# Substitutions in a nanobody against TRAP

The target was signal transduction protein TRAP from *Aliicoccus persicus*, possibly a single domain of it.

Target sequence: MYAVNGSLTAVDGKVEELKGYLLDASEHMNDVENCYCYLVGENEDDPNSVYIVEIWEDKTAHEASLQLDVFRDLIEKAKPIIAGMDNFPTVNVIGGKLIGR

Starting nanobody, numbered sequentially along the chain: QVQLQESGGGLVQAGGSLRLSCAASGSIASDALWTWYRQAPGKQREWVATMNHLGLIFYASSVEGRFTLSRDNAKNTVYLQMNSLKPEDTAVYYCNLKNLGVDYWGQGTQVTVSS

Structure prediction before any mutation:
Amino acid sequence: MYAVNGSLTAVDGKVEELKGYLLDASEHMNDVENCYCYLVGENEDDPNSVYIVEIWEDKTAHEASLQLDVFRDLIEKAKPIIAGMDNFPTVNVIGGKLIGR
Amino acid sequence: QVQLQESGGGLVQAGGSLRLSCAASGSIASDALWTWYRQAPGKQREWVATMNHLGLIFYASSVEGRFTLSRDNAKNTVYLQMNSLKPEDTAVYYCNLKNLGVDYWGQGTQVTVSS
């Protein structure tokens, strides 16, 4: 499994709109077989950013996800209201617990 | 350790073009995040463009369509091609690299656009 963590920072006053776009995308992830986890979150100390936690079957599955209509639609909608992005080091999962695994 | 060297700044007339470079020395992870920021005198630092860990490129709305970010992996270098420059683009441009959770910054390169 391949884990990816990151965040998107919204233009001031737009974080709720950005959350809405990411939550809509996350609903479509139920239909993506090689996506094992797609979580959308917030941090009270960073209120203008939206955090995403992802787990994919492998790196290739994650890279192929960029061609999915759900992500292309997300990027198109979110572009005007993004004011930054960040990531954490990607992780090849070597063990642990995942709900439903 | 990573060090960044920016270059390509200068003085240009409105409507002109410049190409900024940011070369990294050292070991760069495949999921490194490359970002350009700019800061005009007396203003807050502004995000310009980011190439994310997948190689996707995102631009601030103020520069989209005019600026193009690209990468040469063999040289560990990113380029910011700036076309149709405006006086409002006048700033010090900073390269940032997020590599294995650590931010590295260049010293900045001045871009001045005369009317």

Structures and binding effects alike were computed rather than measured, with a model's interface score deciding each comparison.

## Round 1: D31P and L33I

In the nanobody's CDR1, D31 hydrogen-bonded to target T90 and, through its backbone, to target N87. L33 lay against target strand residues D86 and N87. The variant was inferior to its parent, the starting design, by the score. It could not be placed reliably on the target. Proline lacks a backbone NH and may have disrupted the hydrogen bonding, although L33I could also have contributed.

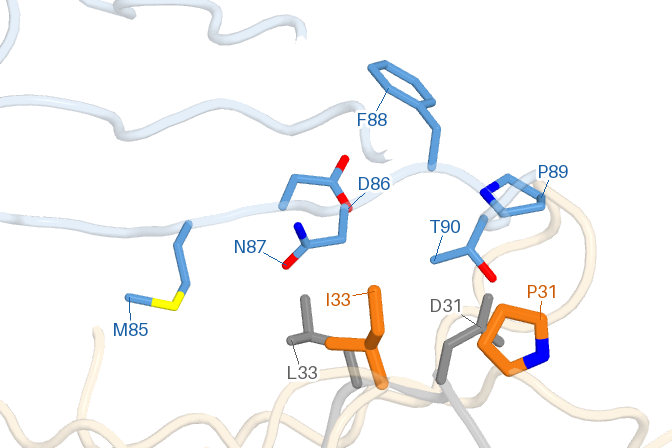
D31P and L33I near target D86, N87 and T90, with old side chains gray, new ones orange and target residues blue. The close-ups each come from a single predicted structure, whose polar contacts are dashed; the description keeps to bonds found in a majority of the models.

## Round 2: L33V and H53L

L33V shortened the side chain resting on target D86 and N87, while H53L replaced a CDR2 histidine that met target helix residue H62. The score put this pair below the parent. No dependable pose emerged, so the loss could not be traced to either substitution.

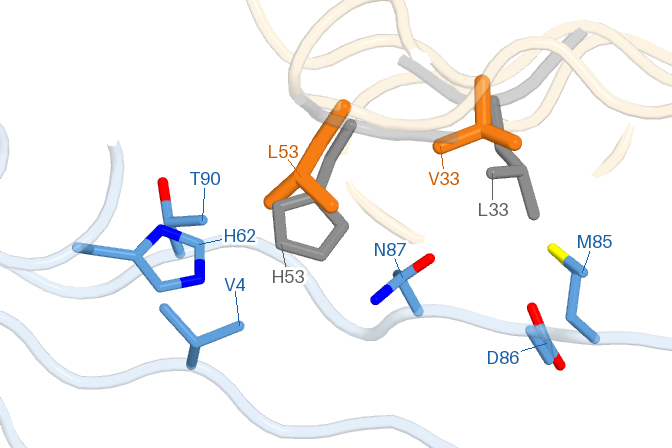
H53L and L33V beside target H62, D86 and N87.

## Round 3: L33F, L56E and K98T

Besides L33 on the target strand, this round changed CDR2 residue L56, which touched target L66, and CDR3 residue K98, which formed a salt bridge with target D86. The parent remained superior. The variant's placement was uncertain, but removing a charge pair and putting a carboxylate beside a leucine were both plausible costs.

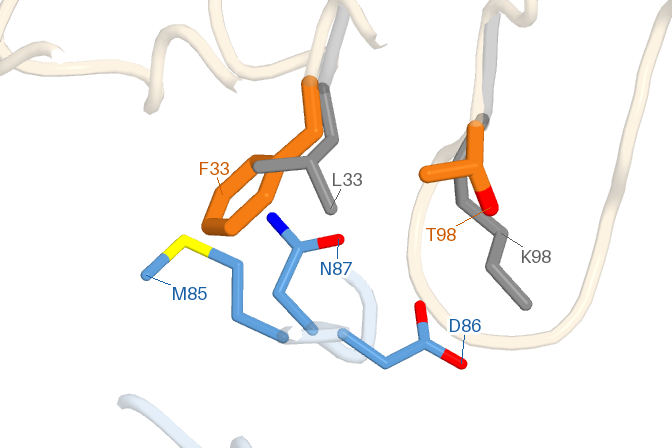
L33F and K98T near target M85, D86 and N87, with the variant overlaid on the parent's pose.

## Round 4: L33I, T50R and L54I

L33I was combined with two CDR2 substitutions. T50 had contacted target M85, and L54 had rested on target helix residues H62, E63 and L66. This combination scored as inferior and gave no trustworthy pose. A long, charged arginine may have fitted poorly against the methionine.

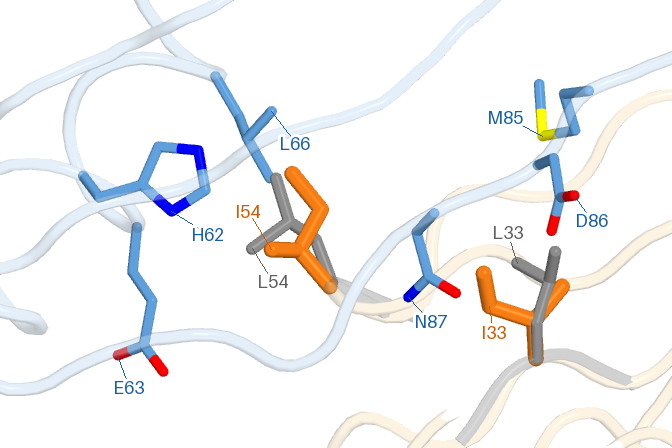
L54I and L33I near target H62, E63, L66 and N87, with the variant overlaid on the parent's pose.

## Round 5: D31I and L33H

The CDR1 residues facing target D86, N87 and T90 became isoleucine and histidine. By the score, the variant fell short of the parent. Its binding mode was unresolved. Isoleucine could not have reproduced the aspartate's side-chain hydrogen bonds, but its effect was not separated from that of L33H.

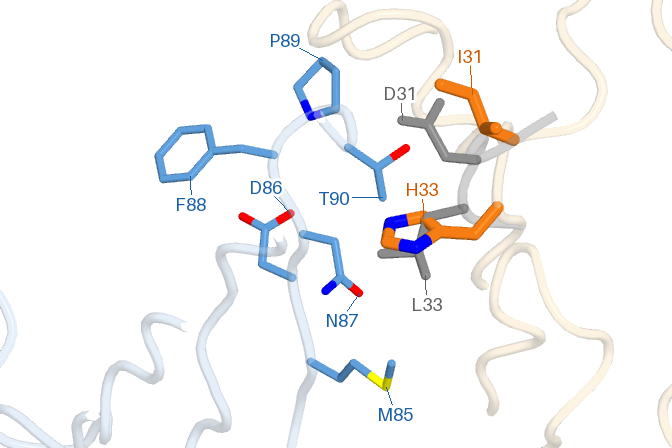
L33H and D31I beside target D86, N87 and T90.

## Round 6: L54Y, L56F and K98G

Aromatic rings replaced the two leucines touching target L66, and glycine replaced the lysine paired with target D86. The result was inferior, and the model settled on no clear arrangement. Crowding at the helix or loss of the salt bridge could have been responsible.

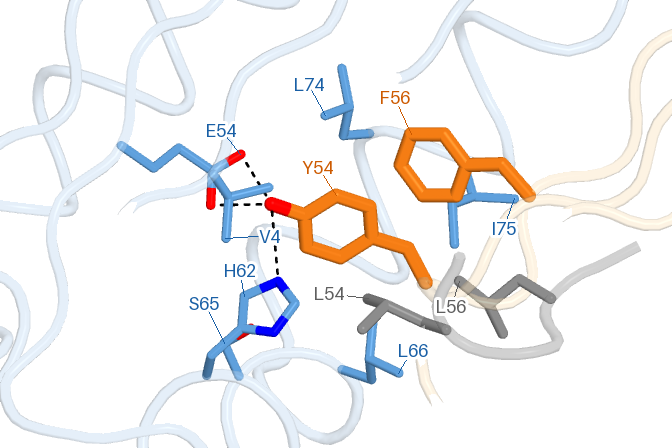
L54Y and L56F near target H62, L66 and I75.

## Round 7: S30I, L33I and T50R

CDR1 residue S30, which only grazed target K59, was changed along with L33 and T50, which met target residues M85 to N87. The score again favored the parent. No reliable complex was predicted. This variant shared L33I and T50R with round 4, casting suspicion on that pair without singling out either member.

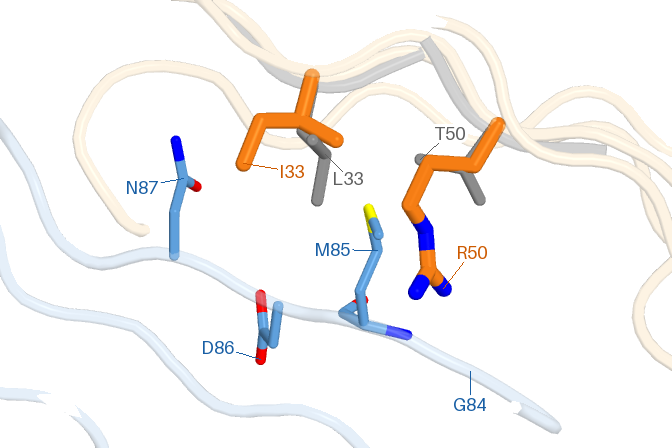
T50R and L33I near target M85, D86 and N87, with the variant overlaid on the parent's pose.

## Round 8: D31L and F58L

Leucine replaced both D31, the hydrogen-bonding partner of target T90, and CDR2 residue F58, which lay against target I75 and M85. The variant proved inferior by the score. With its pose in doubt, the lost polar contacts and the smaller side chain at 58 could not be assessed separately.

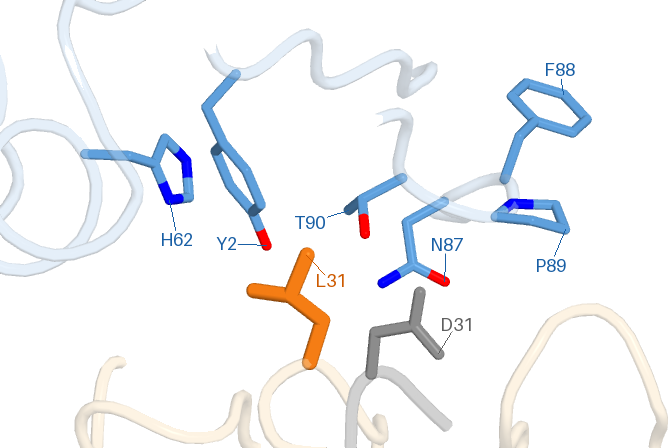
D31L near target N87, P89 and T90.

## Round 9: D31T

This substitution exchanged the carboxylate bonded to target T90 for a hydroxyl on a branched side chain. It scored below the parent, which was still the starting design. The variant could not be positioned with confidence, suggesting that polarity alone did not reproduce the aspartate's geometry.

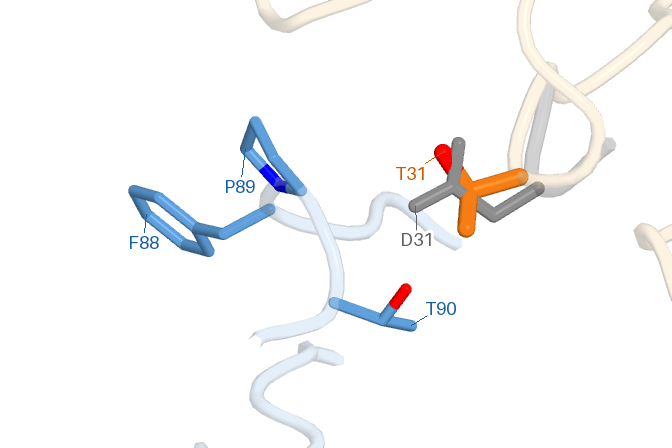
D31T beside target F88, P89 and T90, with the variant overlaid on the parent's pose.

## Round 10: L54A and F58V

Two CDR2 side chains were shortened: L54, against target H62, E63 and L66, and F58, against target I75 and M85. The variant was superior by the score and became the parent. A54 only brushed target E63 and L66, V58 kept both of the phenylalanine's partners, and nanobody L56 gained contact with target F71. Less bulk may have let CDR2 settle more comfortably against the target, although neither substitution was tested alone.

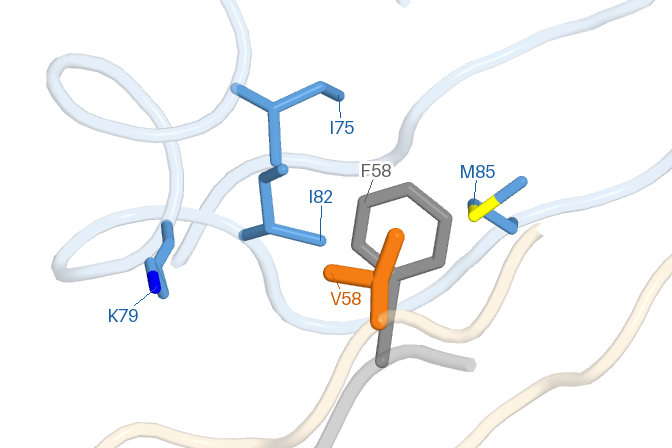
F58V among target I75, K79, I82 and M85.

## Round 11: L56M and V58W

In the new parent, L56 touched target F71, and V58 touched target I75 and M85. Substituting methionine and tryptophan gave a far inferior score. M56 met target L66 instead of F71, W58 retained the valine's partners, and framework residue W47 gained contact with target M85. The indole may have been too large for this hydrophobic patch, though the methionine's shift could also have mattered.

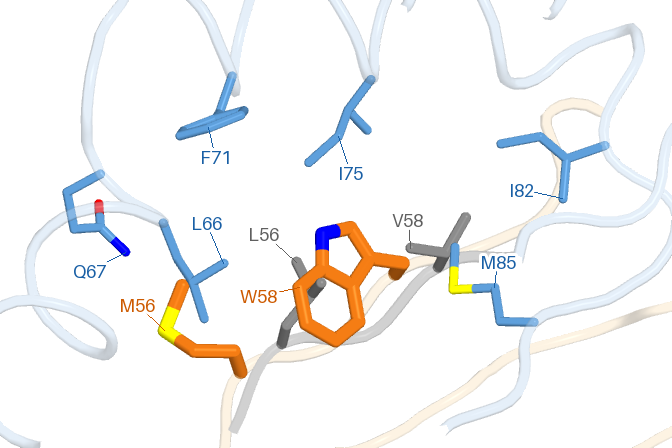
V58W and L56M near target L66, F71, I75 and M85.

## Round 12: L33D, N52M and L100M

L33 rested on target D86 and N87, while N52 in CDR2 and L100 in CDR3 only skimmed target L66 and P89, respectively. The triple variant was inferior to the parent. D33 hydrogen-bonded to target N87, but nanobody D31 lost its backbone bond to that residue and its packing against T90. Both methionines made only marginal contact. A carboxylate close to target D86 may also have been repelled.

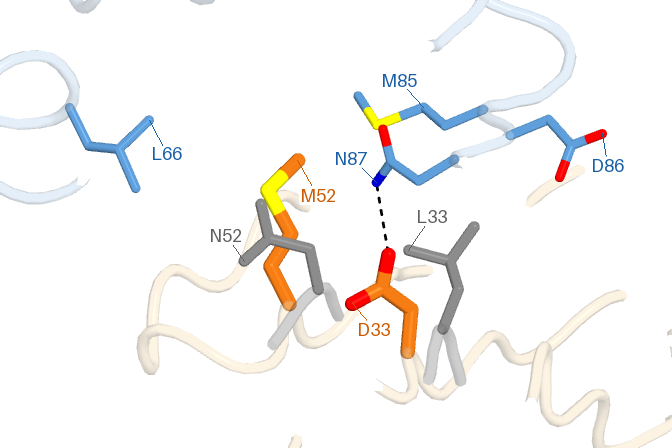
L33D and N52M beside target L66, M85, D86 and N87.

## Round 13: H53N and L100Y

Both positions were peripheral in this parent, with H53 lightly touching target Y2 and H62, and L100 grazing target P89. The parent kept the superior score. N53 retained only a faint contact with target Y2, and Y100 found no consistent partner. These small changes did not clearly explain the decline.

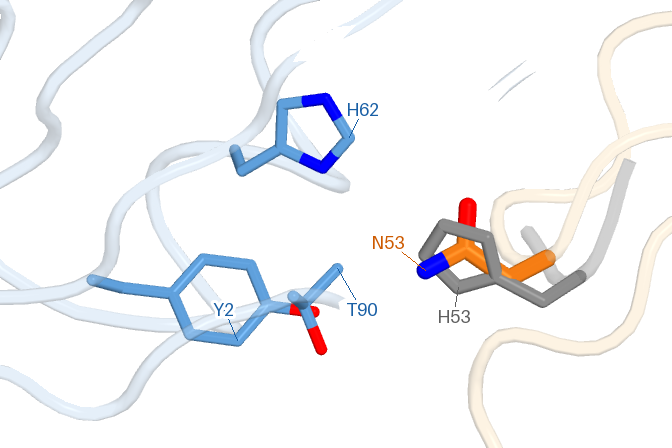
H53N near target Y2, H62 and T90.

## Round 14: D31G

Glycine removed the side chain from D31, which had bonded to target T90 and, through its backbone, to N87. On its own, this substitution was inferior by the score. G31 made only slight contact with target N87, while nanobody V58 gained contact with target I82. The lost hydrogen bonds probably outweighed that addition.

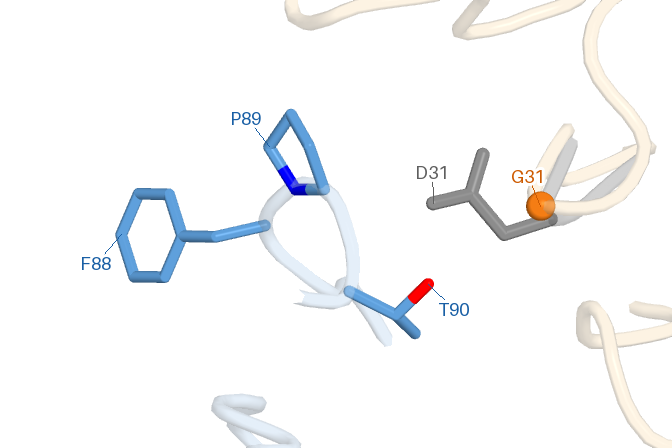
D31G beside target F88, P89 and T90.

## Round 15: D31G, H53D and V58I

D31G, again removing the side chain bonded to target T90, was combined with substitutions at H53, loosely adjoining target Y2 and H62, and V58, against target I75 and M85. This variant scored as superior, and all three substitutions were carried forward.

G31 kept the backbone hydrogen bond to target N87, D53 formed a salt bridge with target K59, and I58 lay against target I82. Nanobody S30 also hydrogen-bonded to K59, while L33 and A54 gained packing against target M85 and E63, respectively. Because D31G alone had been inferior, the gain evidently required one or both accompanying substitutions. The new charge pair was a plausible contributor.

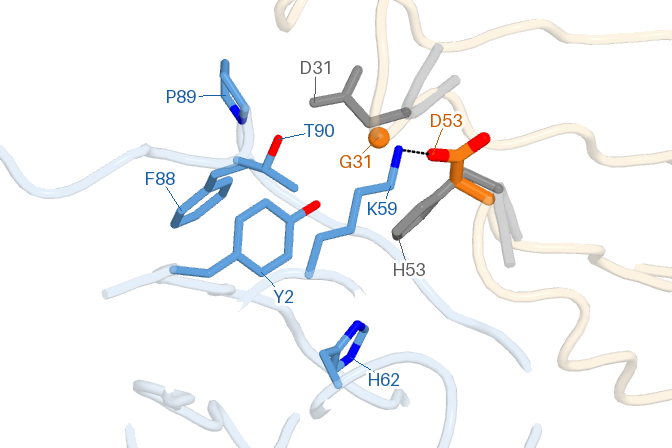
D31G and H53D near target K59, H62 and T90.

## Round 16: G101F

G101 in CDR3 made only glancing contact with target loop residue P89. With phenylalanine there, the score was far inferior. F101 and nanobody N99 both pressed against P89, but S30 switched its hydrogen bond from target K59 to T90, and K98 lost its packing against target D86. The ring seemed to gain local contact by disturbing the wider interface.

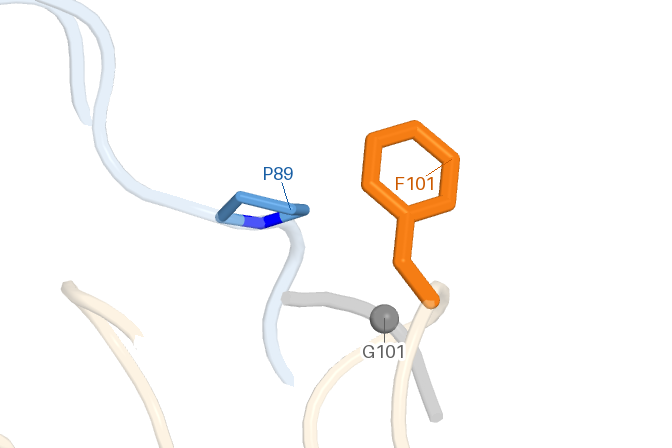
G101F beside target P89.

## Round 17: G31N and G101L

Two glycines received side chains: G31, whose backbone bonded to target N87, and G101, at the edge of target P89. The score placed the variant far below the parent. N31 added hydrogen bonds to target N87 and the backbones of N5 and F88, and L101 rested on P89. However, both S30 and D53 lost their bonds to target K59, and K98 lost its packing against target D86. The resemblance to round 16 suggested that bulk at 101 was costly, although G31N may have shared responsibility.

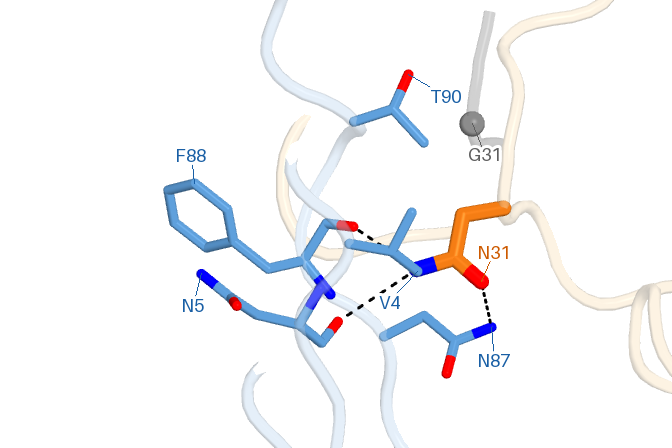
G31N among target N5, N87, F88 and T90.

## Round 18: L33Y and L100W

Large aromatics replaced L33, now lying across target M85, D86 and N87, and L100, which skirted target P89. The pair was far inferior by the score. No credible pose was obtained, and either ring might have obstructed the approach to the target.

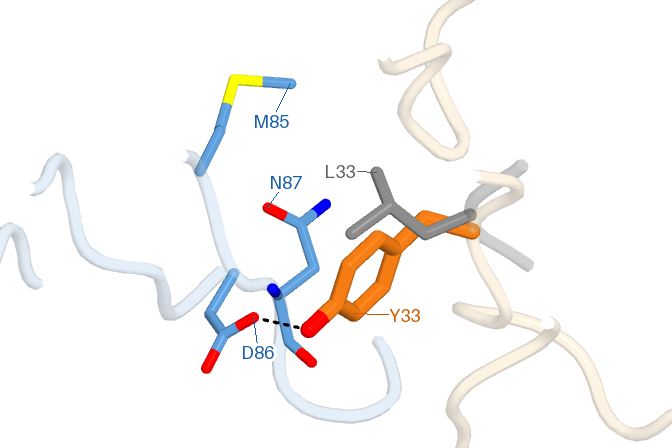
L33Y beside target M85, D86 and N87.

## Round 19: I58L

I58, which contacted target I82, was replaced by its isomer leucine. The substitution was superior by the score and was retained. L58 reached target I75 and M85 as well as I82. Moving the branch one carbon away from the backbone apparently let it span the hydrophobic patch. Leucine had also appeared here in the inferior variant of round 8, but alongside D31L and in a different parent.

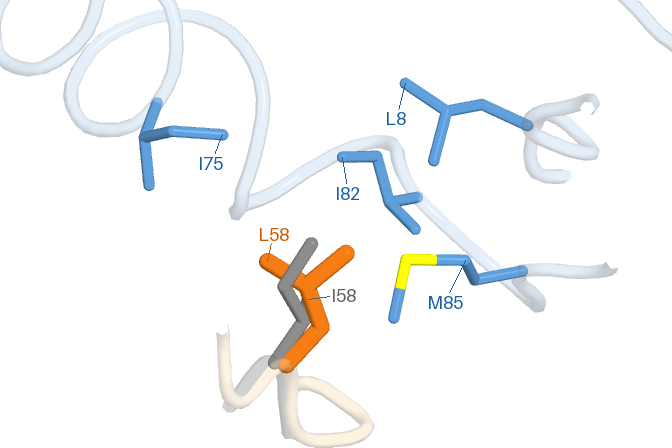
I58L among target L8, I75, I82 and M85.

## The final design and the target's preferences

The round 19 design, carrying D31G, H53D, L54A and F58L, was the best overall. It was far superior to the starting nanobody by the score, and its interface was predicted with moderate confidence.

Final sequence: QVQLQESGGGLVQAGGSLRLSCAASGSIASGALWTWYRQAPGKQREWVATMNDAGLILYASSVEGRFTLSRDNAKNTVYLQMNSLKPEDTAVYYCNLKNLGVDYWGQGTQVTVSS

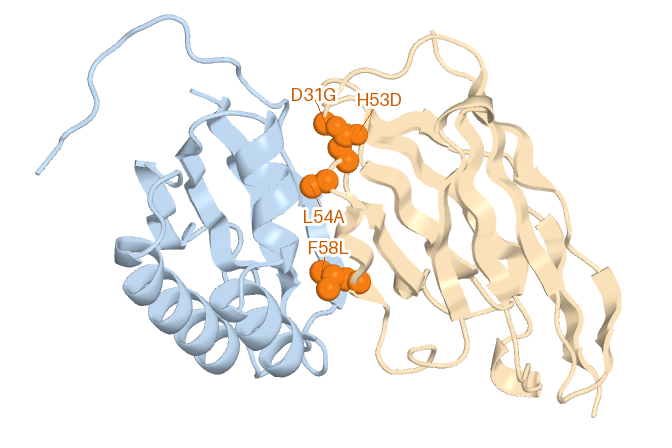
The final complex, with the target pale blue, the nanobody pale orange and side chains that differ from the start as orange spheres.

The predictions favored medium-sized aliphatic side chains on the target's hydrophobic surface. Nanobody L56 covered target L66, F71, I75 and M85, while L58 covered I75, I82 and M85. Along the target strand, nanobody L33 met M85 to N87, T50 met M85, and framework W47 lay over I82 to G84. A small alanine at 54 sufficed against target E63.

Complementary polar groups surrounded this core. Nanobody D53 and S30 engaged target K59, K98 paired with target D86, and framework E64 paired with target K79. Position 31 supplied a backbone hydrogen bond to target N87, with glycine favored only in combination with H53D and V58I.

The predictions argued against bulk at 101 and against replacing L33. Tryptophan at 58, arginine at 50 and loss of K98 also looked unfavorable, although these changes, like those at 33, were tested only in combinations. Extra contacts were not enough when they came at the expense of those with target K59 and D86.